# Minibinder design against a Branchiibius peptidase C51 domain protein

The target was a peptidase C51 domain-containing protein from Branchiibius.

Target sequence: MSRRSLLAVGLAATALLAGCSDTPTASQTFPALPTASTSATQLRVVTVAREQFEHPQSATTYSQGVDEAWCADFVSWVMKTAGTPLRNPNSGGWRIPGVYTLQDYFTKAGRFHRGGSAYRPAIGDVVMYDAPNRWGNHTNLVVSTSGDSFTTVGGNQPGGITVTTQNVTDAGILGYGSLPRS

Starting minibinder: MDFERDPYFSEFRDYYKQRFPRADEDNAVEAARFLIRRLRRLFGDDDSERGRSRRTLDALIREYRRFDRR

Modelled complex:
């Protein structure tokens, strides 16, 4: 049973889900849409994301019918619908269904900004996480910023599509994928 | 690093597709990438059968797939 203590690694997800006080409470309110210093592309992305927060669709709408973790599908779908589709480096399509492939996309596009650097998230950024972040391997869209705090909307979170506030110093932020310059 | 050049990438991708026949290629690639990264974190670069055991892979796949499907 010695290697079966690796099942305890699978049980590490239990600590994230213990909910004993660490489970983030999703906001029921989407942040006010900013009007100053926000590009038309940023506004379209946030507007599409807000529409999905208020009127969520099924997970399989975002995943094109695939039964999979859909946080990256949600991000991809929002970008496509906002008129700034991503491009999956493996298939060439707009759906990038995984965080590591999102990171690869933004890196190749010259728009990946490492977590913990001097870069500060901007509205419309795709934030990408990995362990030890509280969501683990996950991704969300930035919809509001205030100093070192930022607010995201994301799919495949408890409650479906939810809004949460976090900090640039939070553990496990791989980085931010920025929108193309308009 | 190039995950597709990991010696187990094709095996993990194919194992996932066998387990989940409705997975498309993009989904299976992401599952394989997750397995590789997680195994490296757990075992370092140890190339033992321990990292490739069915029990370990299935536990990691359950972690990868633990999601709201609504």
């Amino acid at each position: 049973m010695s290697r079966r203590s690796l099942l305890a690694v699978g049980l590490a997800a239990t600590a994230l889900l213990a909910g004993c006080s660490d489970t983030p409470t999703a906001s029921q309110t989407f942040p006010a849409l900013p009007t100053a210093s926000t590009s038309a592309t940023q506004l379209r992305v946030v507007t599409v994301a807000r529409e999905q927060f208020e009127h969520p669709q099924s997970a399989t709408t975002y995943s094109q019918g695939v039964d999979e973790a859909w946080c990256a599908d949600f991000v991809s779908w929002v970008m496509k619908t906002a008129g700034t589709p991503l491009r999956n480096p493996n298939s060439g399509g707009w759906r990038i269904p995984g965080v590591y492939t999102l990171q690869d996309y933004f890196t190749k596009a010259g728009r990946f900004h490492r977590g913990g650097s001097a870069y500060r998230p901007a509205i419309g950024d795709v934030v990408m996480y990995d362990a030890p972040n509280r969501w683990g391997n996950h991704t969300n869209l930035v919809v509001s910023t205030s100093g070192d705090s930022f607010t995201t909307v994301g799919g495949n979170q408890p409650g479906g599509i939810t809004v949460t506030t976090q900090n640039v110093t939070d553990a496990g932020i791989l980085g931010y994928g920025s929108l193309p310059r308009s | 690093m190039d995950f597709e050049r990991d010696p187990y990438f094709s095996e993990f991708r194919d194992y996932y597709k066998q387990r989940f026949p409705r997975a498309d290629e993009d989904n299976a690639v992401e599952a394989a990438r997750f397995l590789i990264r997680r195994l490296r974190r757990l075992f370092g670069d140890d190339d033992s059968e321990r990292g490739r055991s069915r029990r370990t892979l299935d536990a990691l796949i359950r972690e990868y797939r633990r999601f709201d499907r609504r």

All structures and binding effects here were computed, not measured, and may be mistaken.

## 1. R38I and R66K

Binder Arg38, in helix 2, grazed target Asp130 and Ala131, while the binder's loop residue Arg66 had no lasting contact. As a result of R38I and R66K, predicted affinity fell sharply, and the complex could not be modelled reliably. Such sparse contacts did not explain the loss, and the starting sequence remained the working design.

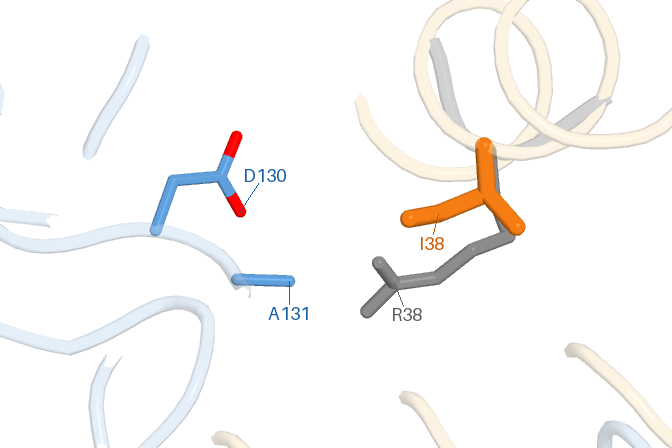
R38I near target Asp130 and Ala131, with the old side chain gray, the new one orange and target residues blue. Each close-up shows one of several predicted models, with close polar atoms joined by dashes; the text follows the consensus of the predictions, so the two can differ.

## 2. R22Y

The binder's Arg22, in a loop, formed a salt bridge with target Asp67. The R22Y variant showed greatly reduced predicted binding and no dependable placement. Tyrosine has no positive charge to offer the aspartate, which may explain the loss. Arginine stayed.

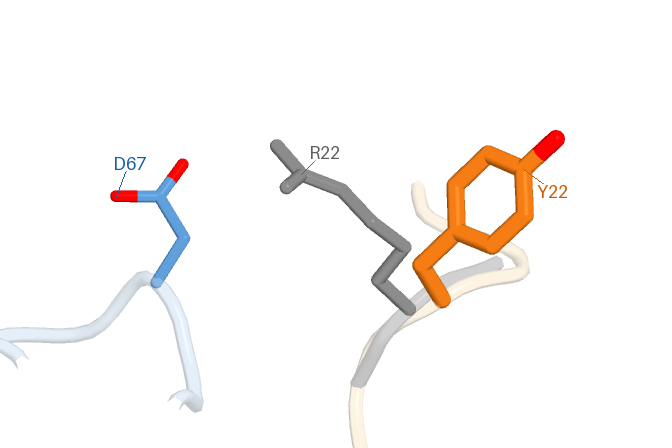
R22Y beside target Asp67.

## 3. D68T

Binder Asp68, in the C-terminal loop, hydrogen-bonded through its backbone to target Trp70 and Asn156. All told, the D68T variant was predicted to bind more strongly, and it became the working design.

Thr68 gave up those bonds and rested against target Glu68. Binder Asp24 gained contact with target Val66, Arg37 a hydrogen bond to target Gln103, and Arg38 a salt bridge to target Asp130. The binder's Asp26 and Arg69 lost their bonds to target Ser91 and Asp67, respectively. Removing a negative charge near the target's acidic Asp67 and Glu68 plausibly helped.

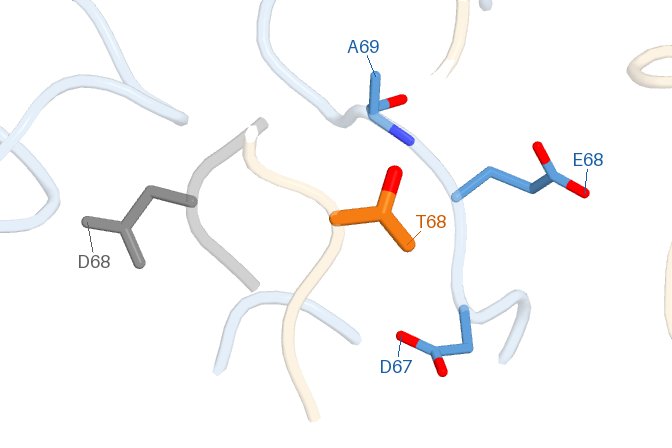
D68T with target Asp67, Glu68 and Ala69.

## 4. E30P

Binder Glu30, in helix 2, lay against target Pro97 and Gly98 and hydrogen-bonded to target Thr101. In simulations, the E30P variant was predicted to bind far less favorably than the working design and was dropped. Its position on the target was uncertain. Proline lacks the polar side chain that reached Thr101, and may also have distorted the helix.

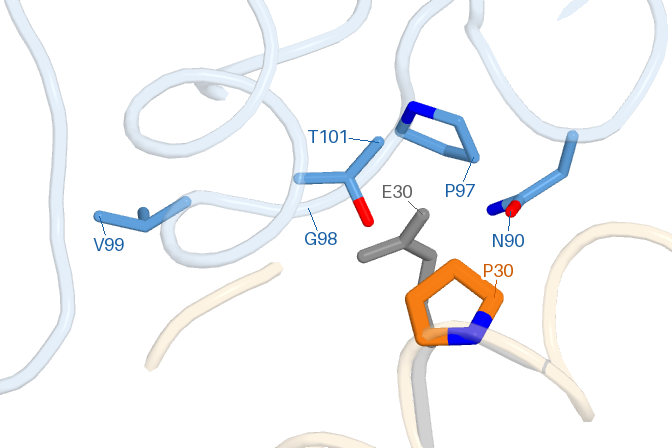
E30P near target Pro97, Gly98 and Thr101.

## 5. R65F and R69K

The binder's Arg65, in helix 3, formed a salt bridge with target Glu68, and its Arg69, in the terminal loop, brushed target Asp67. When introduced together, R65F and R69K severely impaired predicted binding, leaving no credible complex. Losing a positive charge at this acidic patch was a likely cause, though the mutations were not separated. Both were discarded.

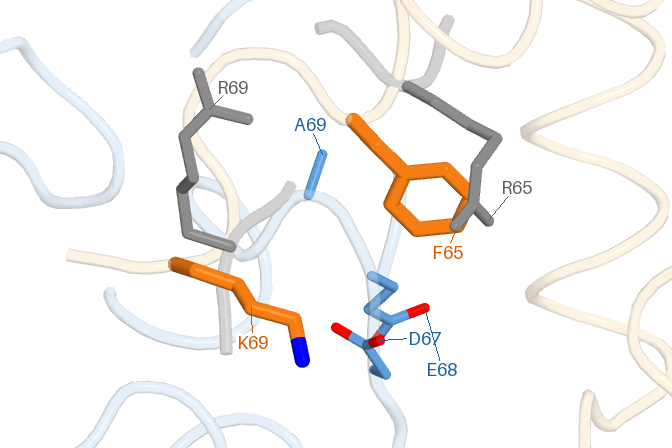
R65F and R69K beside target Asp67, Glu68 and Ala69.

## 6. D24E

The binder's loop residue Asp24 touched target Val66 and formed a salt bridge with target Arg95. As a result of D24E, computed affinity dropped steeply, and no binding mode was resolved. The charge was unchanged, so the extra methylene may have put the carboxylate in the wrong place. Aspartate was retained.

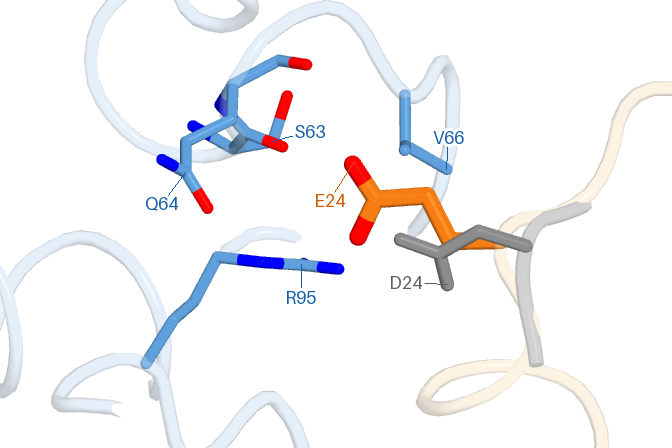
D24E near target Val66 and Arg95.

## 7. F34L

Binder Phe34, in helix 2, sat against target Tyr100 and Asn137. The F34L variant showed much weaker predicted binding and was set aside.

Leucine reached the same partners, but the binder moved. Its Asp26 regained the bond to target Ser91, and its Arg33 met target Tyr100. Meanwhile, binder Arg37 lost its hydrogen bond to target Gln103, and binder Arg66 lost those to target Trp135 and Asn156. The flat aromatic ring may have set the helix's position in a way leucine could not.

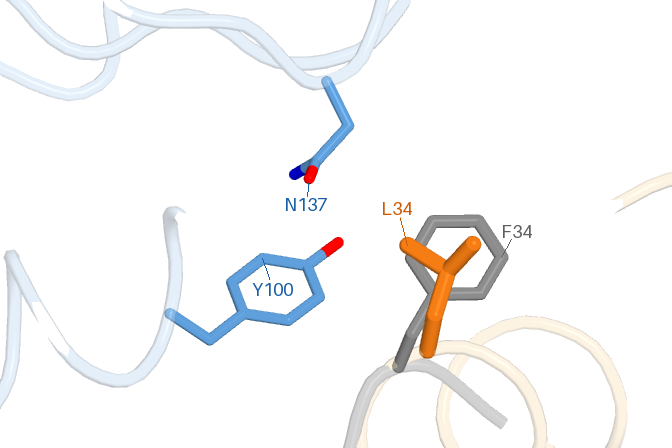
F34L with target Tyr100 and Asn137.

## 8. F34I and F67Q

Binder Phe34 contacted target Tyr100 and Asn137, and binder Phe67, in the terminal loop, leaned on target Pro158. All told, the F34I/F67Q variant was expected to bind far more weakly, and it could not be placed with confidence. Losing either ring's broad nonpolar surface could have been responsible. Both phenylalanines stayed.

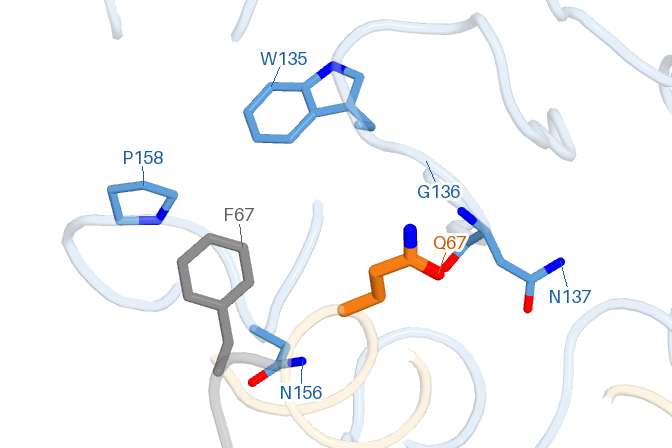
F67Q near target Trp135, Asn156 and Pro158.

## 9. D26I and R65K

Binder Asp26, early in helix 2, touched target Pro97, while binder Arg65 paired with target Glu68. In simulations, the D26I/R65K variant was computed to bind much less favorably than the working design and was rejected. No clear arrangement emerged. Isoleucine may have suited the polar surroundings of target Ser91 and Arg95 poorly, or lysine may have lacked arginine's reach and bonding geometry.

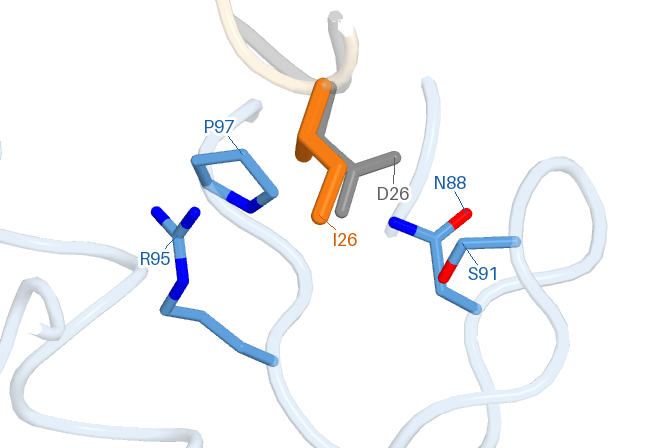
D26I near target Ser91, Arg95 and Pro97.

## 10. R38S and R66K

In the working design, binder Arg38 formed a salt bridge with target Asp130. Binder Arg66 hydrogen-bonded to the backbone of target Trp135 and, through its own backbone, to target Asn156. When introduced into this binder, R38S and R66K badly impaired predicted binding, and neither was kept. The modelled complex was unreliable. Serine cannot form the salt bridge, but R66K also appeared in design 1 and could have contributed to both losses.

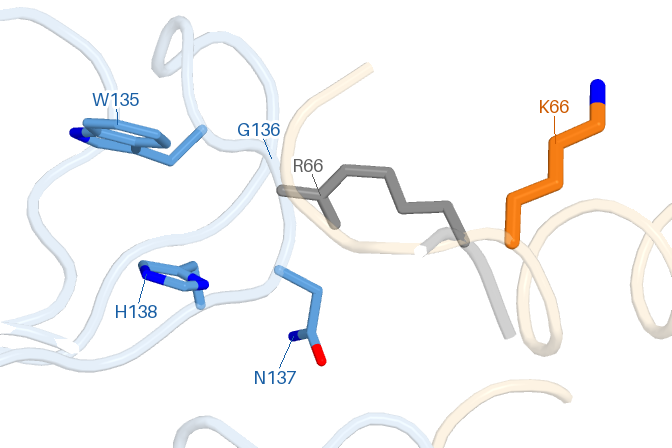
R66K beside target Trp135, Gly136, Asn137 and His138.

## 11. E30I and R33L

Binder Glu30 contacted target Pro97, Gly98 and Thr101. One helical turn along, binder Arg33 hydrogen-bonded to target Asn90 and Thr101. As a result of E30I and R33L, predicted affinity decreased greatly, with no trustworthy placement. Neither new side chain can hydrogen-bond, which probably left this polar patch unsatisfied. The working design was unchanged.

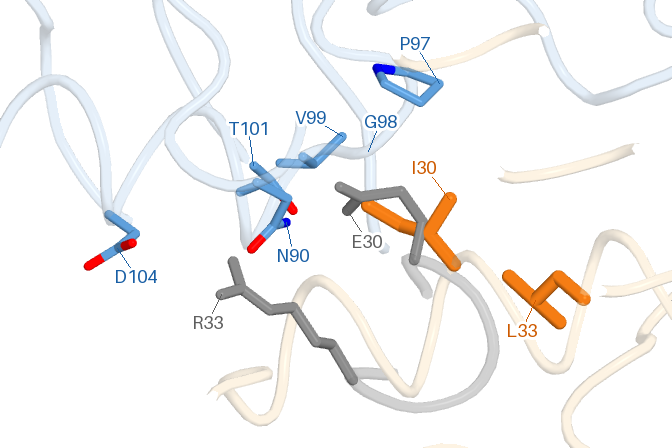
E30I and R33L near target Asn90, Pro97 and Thr101.

## 12. F34I and R66Q

Binder Phe34 lay against target Tyr100 and Asn137, and binder Arg66 bonded to target Trp135 and Asn156. The F34I/R66Q variant showed sharply reduced predicted binding and was abandoned. Its orientation was unresolved. The result fitted a preference for a ring at position 34, as design 7 suggested, although glutamine at 66 may also have hurt.

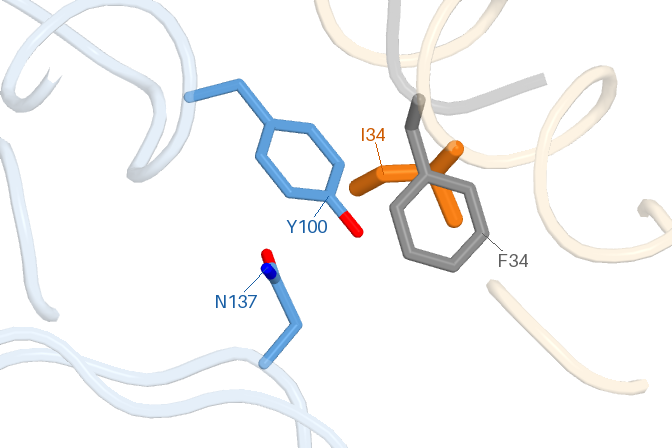
F34I with target Tyr100 and Asn137.

## 13. Y64L and T68S

Binder Tyr64, in helix 3, only skimmed target Glu68 and Ala69, while binder Thr68 rested on target Glu68. All told, the Y64L/T68S variant was predicted to bind much more weakly and was not adopted. No convincing complex formed. Both mutations removed bulk near the same target loop, but these light contacts did not reveal which mattered.

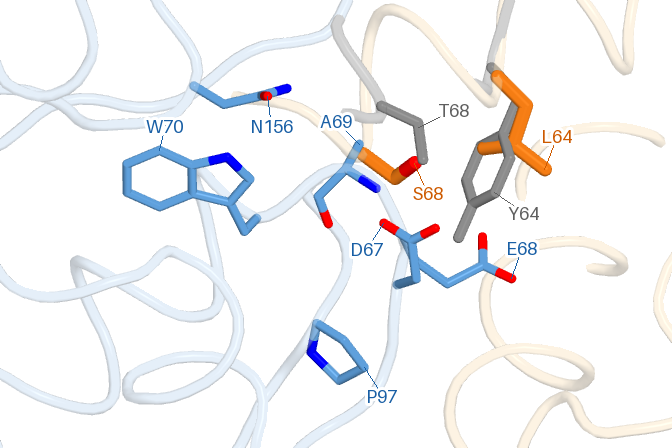
Y64L and T68S near target Glu68, Ala69 and Trp70.

## 14. F3D and T68S

Binder Phe3, in the N-terminal loop, had no persistent target contact, and binder Thr68 touched target Glu68. In simulations, the F3D/T68S variant was predicted to bind more favorably than the working design and replaced it.

Asp3 only grazed target Tyr100, while Ser68 restored the backbone hydrogen bonds to target Trp70 and Asn156. Binder Asp26 again bonded to target Ser91, and binder Arg33 met target Tyr100. The hydrogen bond from binder Asn27 switched from target Arg95 to target Glu68, which lost its contacts with binder Tyr16.

Serine may have let the tail settle more easily, but neither mutation was tested alone. Its presence here suggested that Y64L had harmed design 13, unless Asp3 was compensating for it.

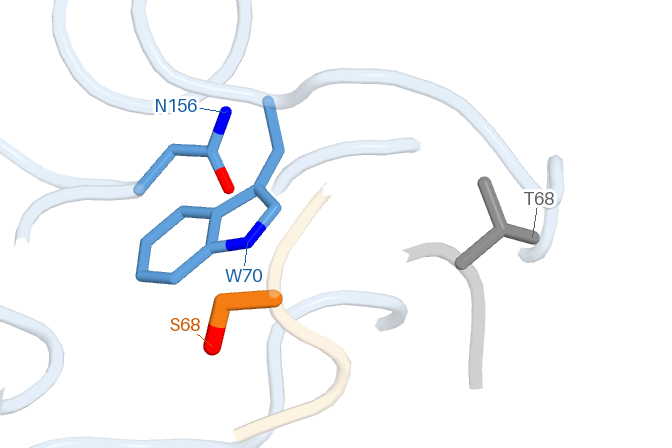
T68S with target Trp70 and Asn156.

## 15. V29I and R38K

In helix 2 of the binder, Val29 lightly touched target Asn90, and Arg38 no longer had a consistent partner. When introduced together, V29I and R38K strongly impaired predicted binding, so both were left behind.

Ile29 made fuller contact with target Asn90 and Lys38 formed a salt bridge with target Asp130, but binder Asp26 lost its bond to target Ser91. That loss alone hardly explained the drop, since design 3 had improved despite it.

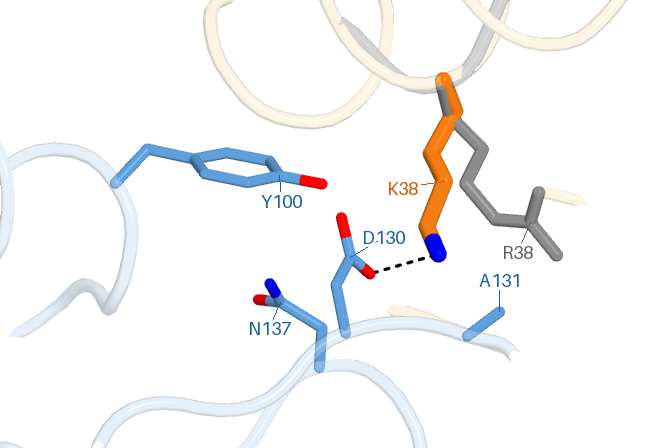
R38K near target Tyr100, Asp130, Ala131 and Asn137.

## 16. E30V

Binder Glu30 still lay along target Pro97 and Gly98 and bonded to target Thr101. As a result of E30V, modelled affinity fell heavily, and the binder found no well-defined position. Like proline and isoleucine, valine has neither glutamate's length nor its polar tip, so reaching Thr101 probably mattered. Glutamate was kept.

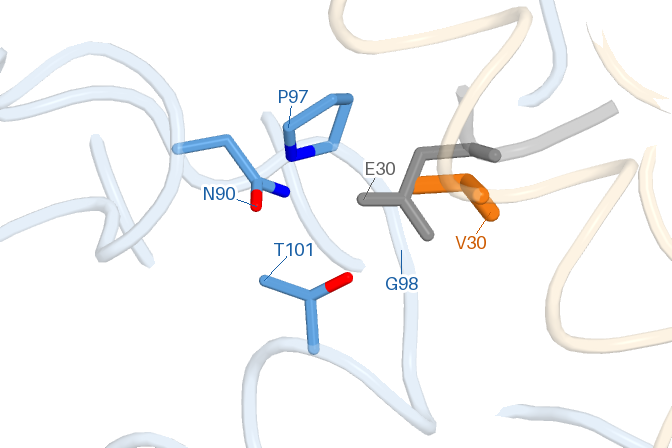
E30V near target Asn90, Pro97, Gly98 and Thr101.

## 17. R38K and E49Y

Neither binder Arg38 nor the binder's loop residue Glu49 made sustained contact with the target. The R38K/E49Y variant showed far poorer predicted binding and was discarded.

Tyr49 stayed off the interface, Lys38 again paired with target Asp130, and the binder shifted. Binder Arg37 gained a salt bridge to target Asp104, and binder Arg41 a hydrogen bond to the backbone of target Ala131. However, binder Asp26 left target Pro97, and binder Asp3 approached the like-charged Asp104. Both Lys38 variants disturbed Asp26, hinting that the new bridge pulled on the helix, though each carried a second mutation.

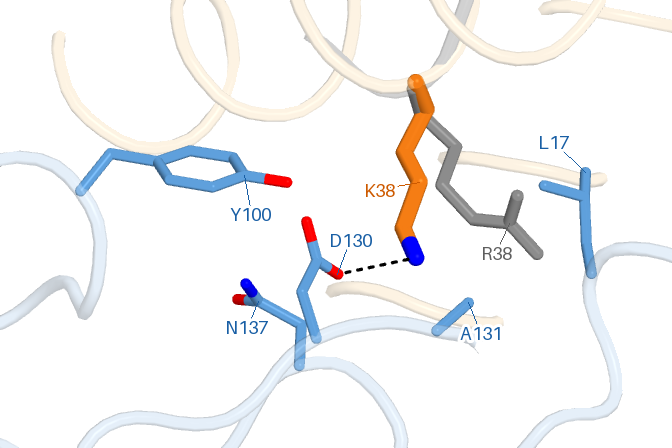
R38K with target Tyr100, Asp130 and Asn137.

## 18. E4D

Binder Glu4, in the N-terminal loop, sat close to the similarly charged target Asp104. In simulations, the E4D variant was expected to bind about as favorably as the working design. The shorter Asp4 had no regular target contact, suggesting that any repulsion had cost little. Glu4 was retained.

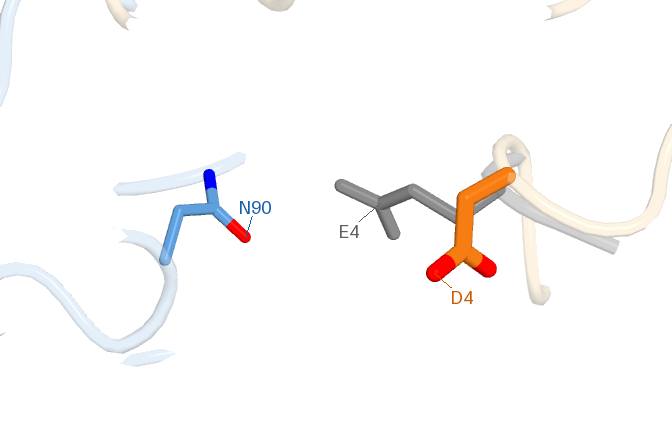
E4D near target Asn90.

## The final design

Design 14 was the best overall, differing from the start by F3D and D68S. It was predicted to bind far better than the starting minibinder, with a confidently modelled interface.

Final sequence: MDDERDPYFSEFRDYYKQRFPRADEDNAVEAARFLIRRLRRLFGDDDSERGRSRRTLDALIREYRRFSRR

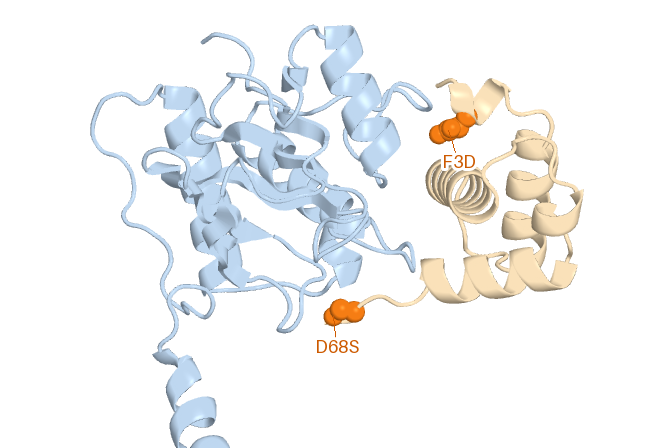
The final complex, with the target pale blue, the binder pale orange and side chains that differ from the start as orange spheres.

## What the predictions favored

The predictions favored a largely polar interface around binder helix 2. A short acid at position 24 paired with target Arg95, and Asp26 met target Ser91 and Pro97. Binder Asn27 contacted target Val66 and Glu68. Position 30 favored glutamate, long enough to lie along target Pro97 and Gly98 and bond to Thr101. Binder Arg33 and Arg37 rested against target Tyr100, with Arg33 also reaching target Thr101 and Asp104.

At the binder's C-terminal end, Arg65 and Arg69 paired with target Asp67, and Phe67 covered target Asp67 through Ala69. Position 68 favored a small, neutral polar residue over aspartate, and the final serine bonded through its backbone to target Trp70 and Asn156.

The predictions argued against lengthening binder Asp24, making position 30 nonpolar, or replacing Arg22 with tyrosine or Phe34 with an aliphatic residue, even though those last two positions had no prominent final contacts. Swapping arginine for lysine always accompanied a large predicted loss, although it was never tested alone. Adding a salt bridge to target Asp130 was not enough to improve predicted binding.